A glycine sits in a short, mostly hydrophobic loop between helices of PcfK-like protein, the target here. Having no side chain, it leaves its backbone open to a partner. The binder is an antibody Fv, numbered sequentially along each chain. All structures and outcomes are computed, so every change in binding is a prediction rather than a measurement.

Target sequence: MIDKAIAKLTEEMMKTDDPAIRAIEEHLTKRCTSIAVAEKLLDPEKTLKGALDAMRTEAKKRIINGVGVIPPDEGFRIVEGYFGISEIKETKQEQDNINVLDLI

Starting design: VH: QVQLVQSGAEVKKPGSSVKVSCKASGYTYFLYFIHWVRQAPGQGLEWIGWIIPELDLTEYNEKFKGKATITADESTNTAYMELSSLRSEDTAVYYCARQPVFGYPKYWGQGTLVTVSS VL: DIQMTQSPSTLSASVGDRVTITCRSSQSIDYGSYGNALEWYQQKPGKAPKLLIYKASTLESGVPARFSGSGSGTEFTLTISSLQPDDFATYYCFQSRNTVATFGQGTKVEVK

Predicted structure:
């Protein structure tokens, strides 16, 4: 259930004042538009703090390997990988039926 | 909104050392670089190095290895740069700048003038 | 290390002129689908640098639309479409593609 997944994320976010957790929660809430995504987000072994730790681990690895800039979108891609939703395509992403110029 | 406030101007004698501070206020991201940049009078910007406080990682411009030491205290949201064995050519304005690891360097301190003279 | 070379070093211009500043990197600073790791800064005397453009061509919030950036790989351009009095300053390109970051030497835009 989409509503249950969003409620889980919101409850976890409310336990902290961490702006990074809030940004991750906002991203995942927008991303959670299907039951397939919701099921992955409801995994009891996966948390917002765990996603943050995955970002830390991946950032350290890339920086040690000489990368000086990581785009913000890449941070959210790491979070999606942590929850296992990177490969889930959204038919309701609206990109399939929406001209970007019409949105601006 | 992040603001970076640096310590005040310093006048130093050759051979001494100086430690410049850079305190962040406002929102703090969990992963960020603090860069240090110098600008000698009438000269361009020169990158010294950075620290990622949470990861305890640093990197230096080769020119400044052995000259500059960059540290941080996460409990006070303050980064430091120490310059050793000061010489007259170390006279410059020293800036700190903050870059989220997942972002770009946007926030700058006001600069700290270090003057090295007899 | 990636070296950044700006041209010209000094540029004399009048209000209303189109101004073009070029920055070359010694090696590609492209980092895939996220574009090029090149920033442009404006600096006025006695002030900290101000971010104008990031990712080579994306305008920072609050920066006037007369500023634009272009280029990819090793060659980049900052353009001011119609120079204003507030635009007389020194401009720097900056790369942080690698963990060792580099500034260009700067371009001073001054009154003709």
């Amino acid at each position: 259930m989409i509503d249950k997944a969003i409620a889980k994320l919101t409850e976890e976010m409310m336990k902290t004042d961490d702006p990074a957790i809030r940004a991750i929660e906002e991203h995942l809430t927008k991303r959670c538009t299907s039951i397939a995504v919701a099921e992955k987000l409801l995994d009891p072994e996966k948390t917002l703090k765990g996603a943050l730790d995955a970002m830390r681990t991946e950032a350290k690895k890339r920086i040690i390997n000489g990368v000086g800039v990581i785009p913000p979108d890449e941070g959210f891609r790491i979070v999606e990988g942590y929850f296992g939703i990177s490969e889930i395509k959204e038919t309701k992403q609206e990109q399939d039926n929406i001209n970007v110029l019409d949105l601006i | 909104q992040v603001q970076l406030v640096q310590s005040g101007a310093e006048v130093k004698k050759p051979g001494s050392s100086v430690k410049v501070s850079c305190k962040a206020s406002g929102y703090t991201y969990f992963l960020y670089f603090i860069h240090w940049v110098r600008q000698a009078p009438g000269q361009g910007l020169e990158w010294i190095g950075w620290i990622i406080p949470e990861l305890d990682l640093t990197e230096y411009n080769e020119k400044f290895k052995g000259k500059a030491t960059i540290t941080a205290d996460e409990s006070t949201n303050t980064a430091y740069m120490e310059l050793s064995s000061l010489r007259s050519e170390d006279t410059a304005v020293y800036y700190c700048a903050r870059q989220p690891v997942f972002g770009y360097p946007k926030y700058w301190g006001q600069g700290t003038l270090v003057t090295v003279s007899s | 290390d990636i070296q950044m070379t700006q041209s010209p070093s000094t540029l004399s211009a009048s209000v209303g002129d189109r101004v073009t500043i070029t920055c070359r990197s010694s090696q590609s600073i492209d980092y895939g689908s996220y574009g090029n790791a090149l920033e442009w800064y404006q600096q006025k005397p006695g002030k900290a640098p101000k971010l104008l453009i990031y990712k080579a061509s994306t305008l920072e919030s609050g920066v006037p639309a007369r500023f634009s950036g272009s280029g990819s790989g090793t060659e980049f351009t900052l353009t001011i479409s119609s120079l204003q009095p507030d635009d007389f300053a020194t401009y720097y390109c900056f790369q942080s593609r690698n963990t060792v970051a580099t500034f260009g030497q700067g371009t001073k835009v001054e009154v003709k």

The glycine is target G68, in the loop from G66 to P71. At the start, heavy-chain CDR-H3 and light-chain CDR-L3 hydrogen-bond to this loop's backbone, while CDR-H1 and CDR-H2 lie against the preceding helix.

The first step pairs heavy-chain F33Y with light-chain S96F. F33 packs against target I63, and S96 shares a backbone hydrogen bond with target V69. The pair is predicted to bind more weakly. Y33 bonds to the target G68 backbone and F96 rests on G68 and V69, but heavy-chain Q99 and G103 lose their bonds to the loop. Two larger side chains may crowd it.

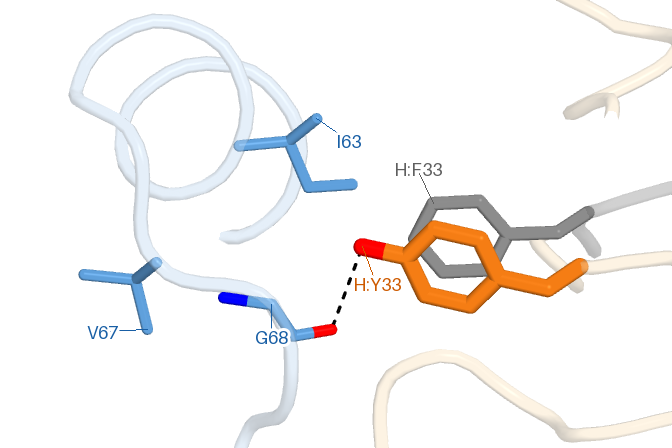
Heavy-chain F33Y near target I63, V67 and G68, with the old side chain gray, the new one orange and the target blue. In every panel, a dashed line is a polar contact in that particular model; the discussion ignores those that don't recur across predictions.

Next comes heavy-chain G103M, at a glycine whose backbone bonds to that of target I70. The variant is a poorer predicted binder. The bond disappears, methionine only grazes target V69, L101 and D102, and heavy-chain F102 loses some packing. A side chain here probably disturbs the close approach of the backbones.

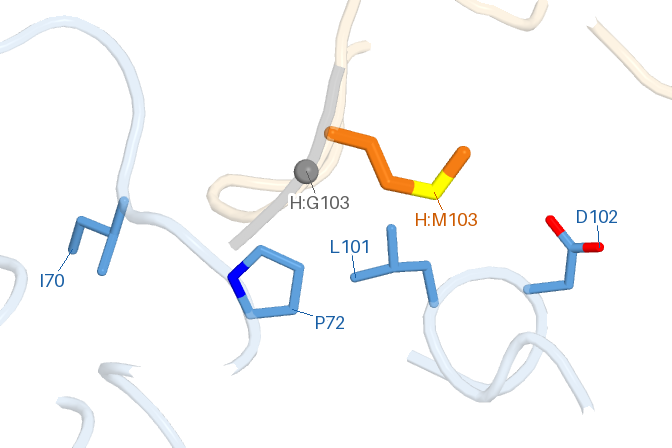
Heavy-chain G103M with target I70, P72, L101 and D102.

Heavy-chain F102W and Y104F are tried together. F102 fills a pocket of target M55, A59, I70, G75 and I78, while Y104 lies on target V69 and P72. These substitutions are expected to reduce affinity. Tryptophan reaches the same pocket residues, but F104 leaves P72 and heavy-chain G103 loses its backbone bond. Either substitution could have shifted CDR-H3.

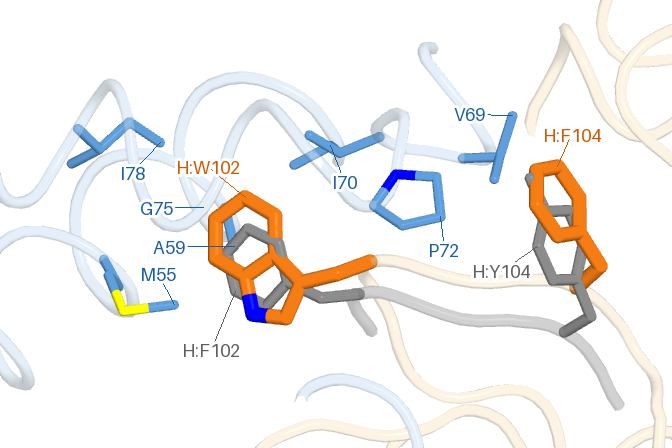
Heavy-chain F102W and Y104F among target M55, A59, V69, I70, P72, G75 and I78.

Light-chain S96R replaces the serine bonded to the target V69 backbone. Predicted binding weakens. Arginine packs on V69 and bonds to the target G68 backbone, but the original bond goes, as do the loop bonds of heavy-chain Q99 and V101. A long, charged side chain may suit this nonpolar spot badly.

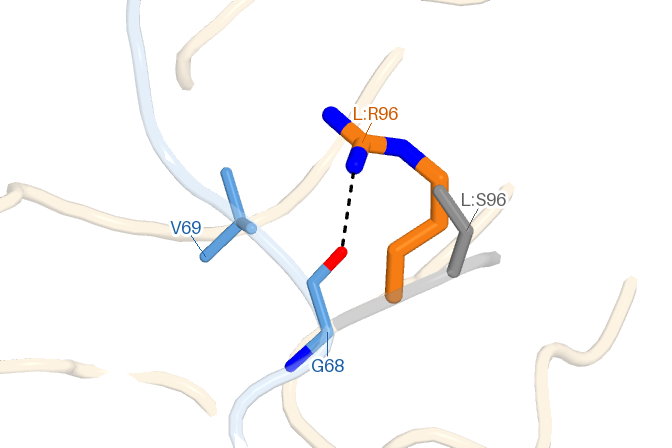
Light-chain S96R beside target G68 and V69.

The next step combines heavy-chain F30L and I52Y. F30 covers target L52, M55 and R56, and I52 touches target I63. The result is a poorer predicted binder. Y52 still meets I63, whereas L30 finds no lasting contact. Losing the ring's reach is a plausible cause, though neither substitution is tested alone.

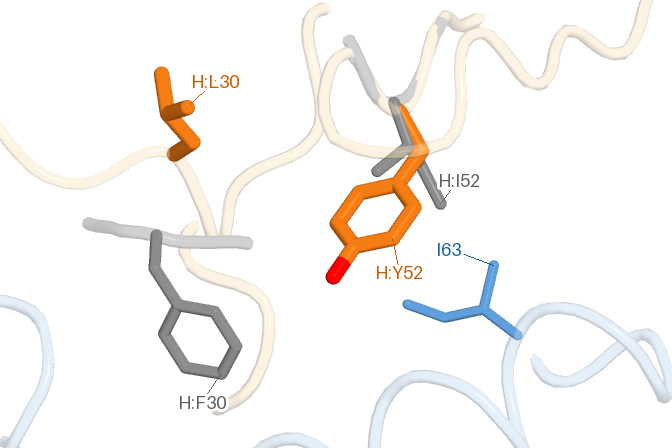
Heavy-chain F30L and I52Y near target I63, with the old binder laid onto the new pose.

Heavy-chain F33Y now returns alone, again replacing the ring against target I63. It is predicted to bind more tightly than the starting design and becomes the best design so far. Y33 bonds to the target G68 backbone, while heavy-chain Q99 and V101 give up their loop bonds. The hydroxyl apparently takes over from Q99, perhaps with better geometry.

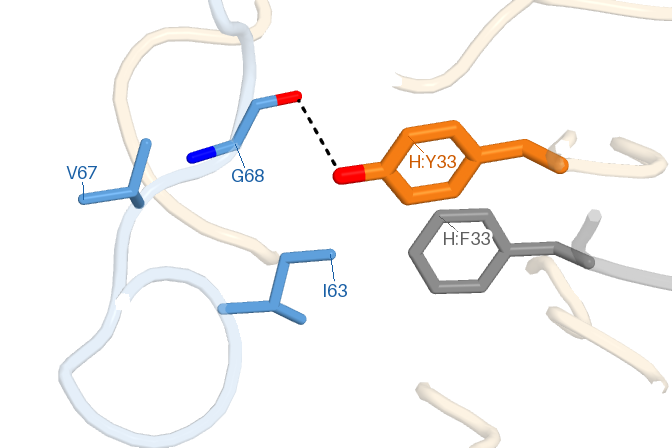
Heavy-chain F33Y with target I63, V67 and G68.

Onto that design go heavy-chain L55F and light-chain A37L. L55 rests on target K60, and A37 scarcely reaches target V69. Together they are expected to enhance affinity, and both are kept. F55 spans target R56 and K60, whose long aliphatic stems suit a ring, and L37 packs against V69. Added nonpolar contact probably helps, but the credit cannot be divided.

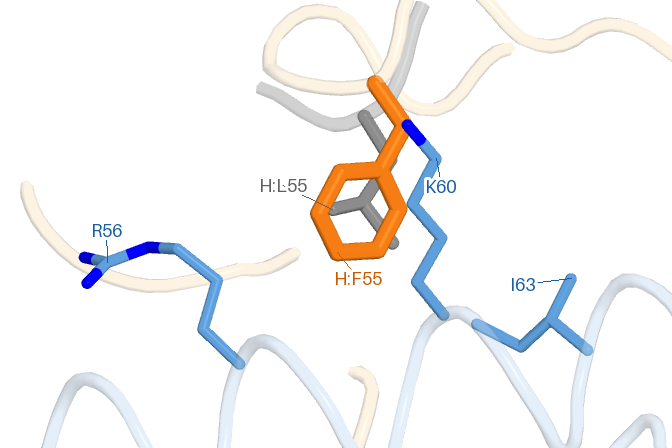
Heavy-chain L55F beside target R56, K60 and I63.

Heavy-chain L57S alters a leucine that just brushes target I63 and I64. Against the best design so far, it is predicted to bind more weakly. Serine makes no persistent contact, and heavy-chain W50 leaves I63, although light-chain K55 gains a salt bridge to target D73. The leucine may support its neighbors' packing.

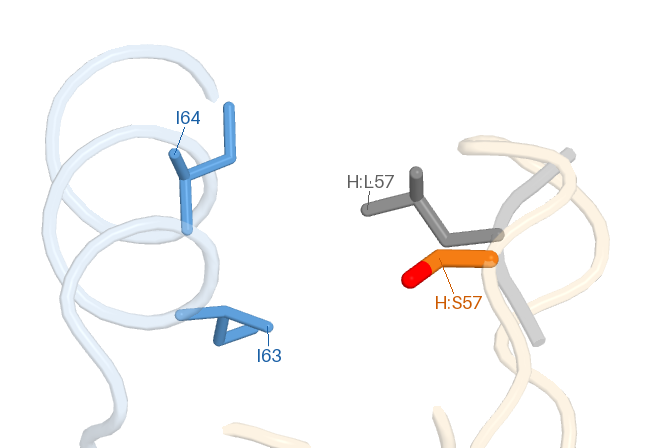
Heavy-chain L57S near target I63 and I64.

Heavy-chain G103W revisits the glycine bonded to target I70. This substitution is expected to reduce affinity. Tryptophan packs on target P72 and N99, but the I70 bond is lost, along with the backbone bond between light-chain S96 and target V69. As with methionine, bulk seems to disrupt backbone pairing.

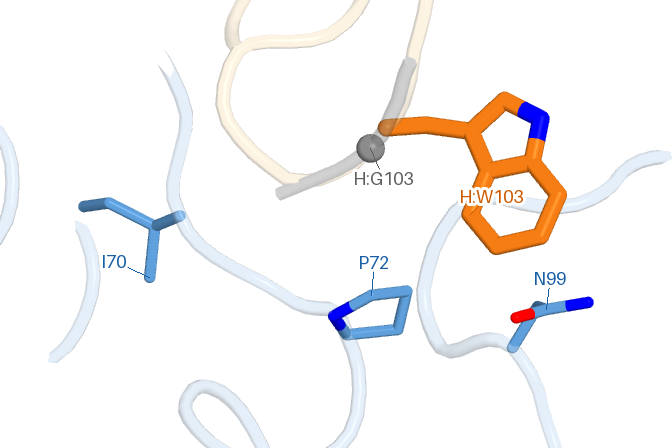
Heavy-chain G103W with target I70, P72 and N99.

Heavy-chain F102L is then paired with light-chain L37M, changing the ring in the target's pocket and the leucine on target V69. The design is a far poorer predicted binder. No reliable bound arrangement emerges, so contacts cannot explain the loss. Leucine may underfill the pocket, but L37M could also contribute.

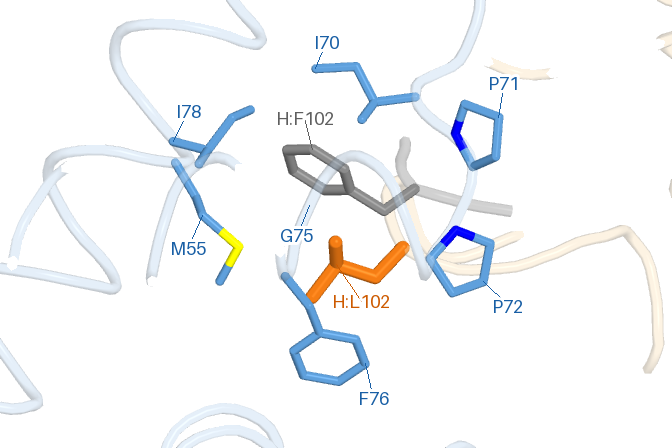
Heavy-chain F102L with target M55, I70, P71, P72, G75, F76 and I78.

Heavy-chain P100E replaces a proline in marginal contact with target D102. Predicted affinity falls sharply. Glutamate holds no stable contact, and heavy-chain F30 slips off target A20 and M55. Proline may set the shape of CDR-H3, and a negative charge near D102 may be repelled.

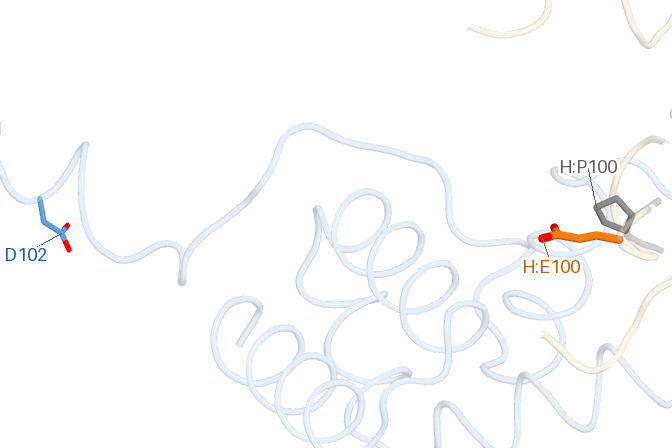
Heavy-chain P100E near target D102.

Light-chain S96F is tried alone, where serine now both packs on target V69 and bonds to its backbone. It gives a better predicted binder and is carried forward. F96 keeps the bond and covers target G68 as well as V69, probably exploiting the glycine's open surface. Elsewhere, heavy-chain Y27 engages target L103. The same substitution accompanied Y33 in the unsuccessful first step, so its value may depend on F55 or L37, added since.

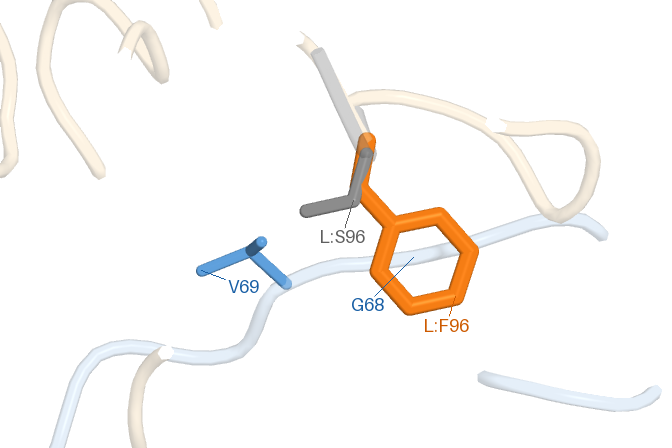
Light-chain S96F beside target G68 and V69.

Heavy-chain P105A and light-chain R97Y come next. P105 has no regular target contact, and R97 bonds backbone to backbone with target G68. Predicted binding is about the same, and neither is adopted. A105 stays clear of the target and Y97 keeps the bond, which needs no particular side chain.

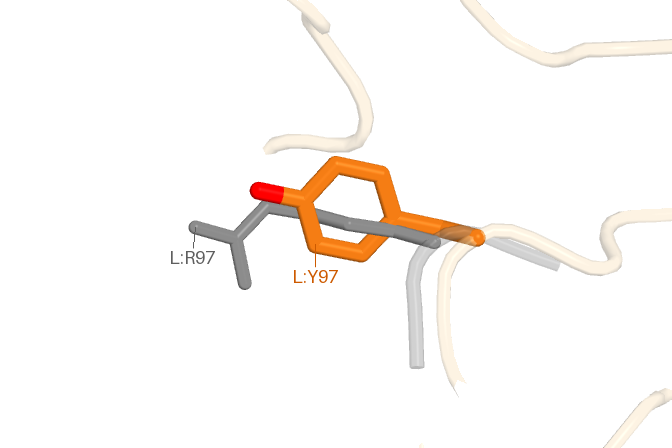
Light-chain R97Y, with no target residue close enough to draw.

Heavy-chain P105A alone changes only the proline that lacks a target partner. Expected affinity hardly moves, so proline stays. Alanine also makes no lasting contact. Heavy-chain Y27 lets go of target L103, suggesting that this peripheral contact matters little.

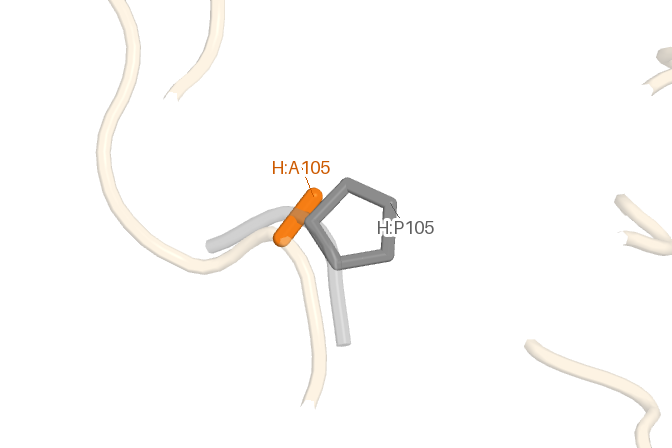
Heavy-chain P105A, with no target residue close enough to draw.

Light-chain R97Y alone changes the residue paired with the target G68 backbone. It is a comparable predicted binder, and arginine is retained. The bond persists, again suggesting that the backbone does the work here.

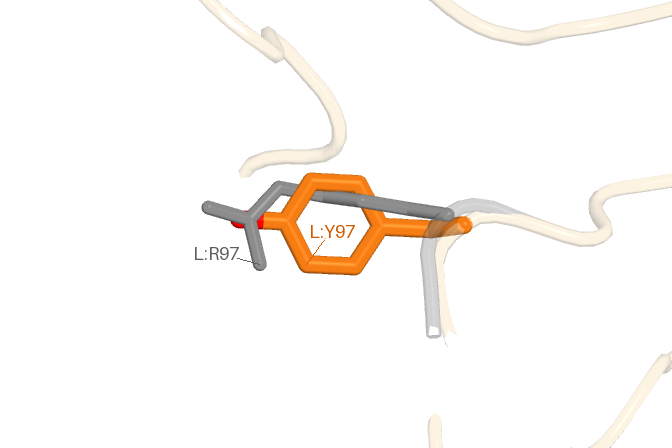
Light-chain R97Y, with no target residue near enough to show.

Light-chain Y34F and R97N follow. Y34 hydrogen-bonds to target R62 and packs on target I70, P71 and E74, while R97 holds the target G68 backbone. The pair is predicted to bind much more weakly. F34 touches V69 and P71 but cannot bond to R62, and N97 loses G68, merely skimming V69. Heavy-chain Y33 and G103 lose their loop bonds too. The hydrogen-bond network seems to unravel, though either substitution could be responsible.

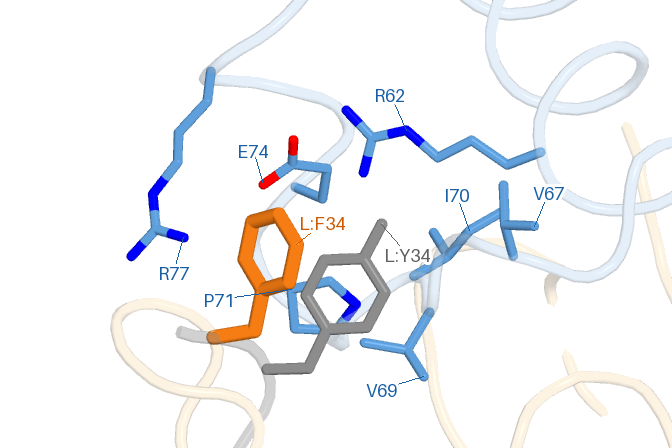
Light-chain Y34F with target R62, V67, V69, I70, P71, E74 and R77.

The best design overall carries heavy-chain F33Y and L55F with light-chain A37L and S96F. It is a far better predicted binder than the starting design, with a confidently modelled interface.

Final design: VH: QVQLVQSGAEVKKPGSSVKVSCKASGYTYFLYYIHWVRQAPGQGLEWIGWIIPEFDLTEYNEKFKGKATITADESTNTAYMELSSLRSEDTAVYYCARQPVFGYPKYWGQGTLVTVSS VL: DIQMTQSPSTLSASVGDRVTITCRSSQSIDYGSYGNLLEWYQQKPGKAPKLLIYKASTLESGVPARFSGSGSGTEFTLTISSLQPDDFATYYCFQFRNTVATFGQGTKVEVK

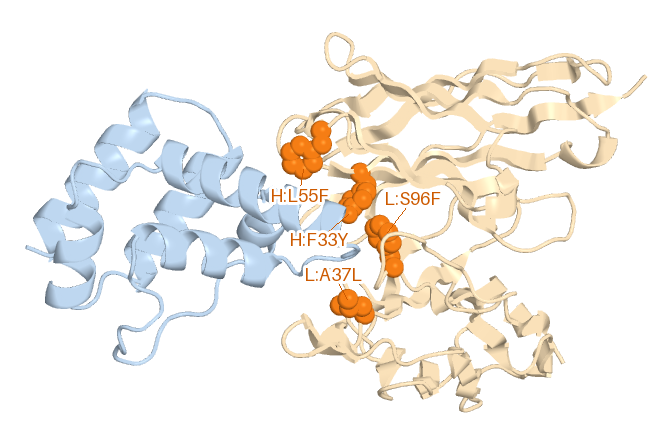
The final complex, with the target pale blue, the binder pale orange and the substituted side chains as orange spheres.

The predictions favor a binder that pairs with the target's loop backbone at G68, V69 and I70 and surrounds it with nonpolar side chains. That means tyrosine at heavy-chain 33, glycine at heavy-chain 103 and, in this setting, phenylalanine at light-chain 96 with leucine at light-chain 37. Along the target's helices, they favor phenylalanine at heavy-chain 102 in the pocket and at heavy-chain 30 and 55 around R56, which also forms a salt bridge with heavy-chain E54. Tyrosine at light-chain 34 reaches target R62, though it, like the rings at heavy-chain 30 and 102, is changed only in pairs.

Alanine at heavy-chain 105 and tyrosine at light-chain 97 are tolerated. The predictions argue against bulk at heavy-chain 103, arginine at light-chain 96, and swapping heavy-chain P100 for an acid or L57 for a small polar residue, however slight their direct contacts look.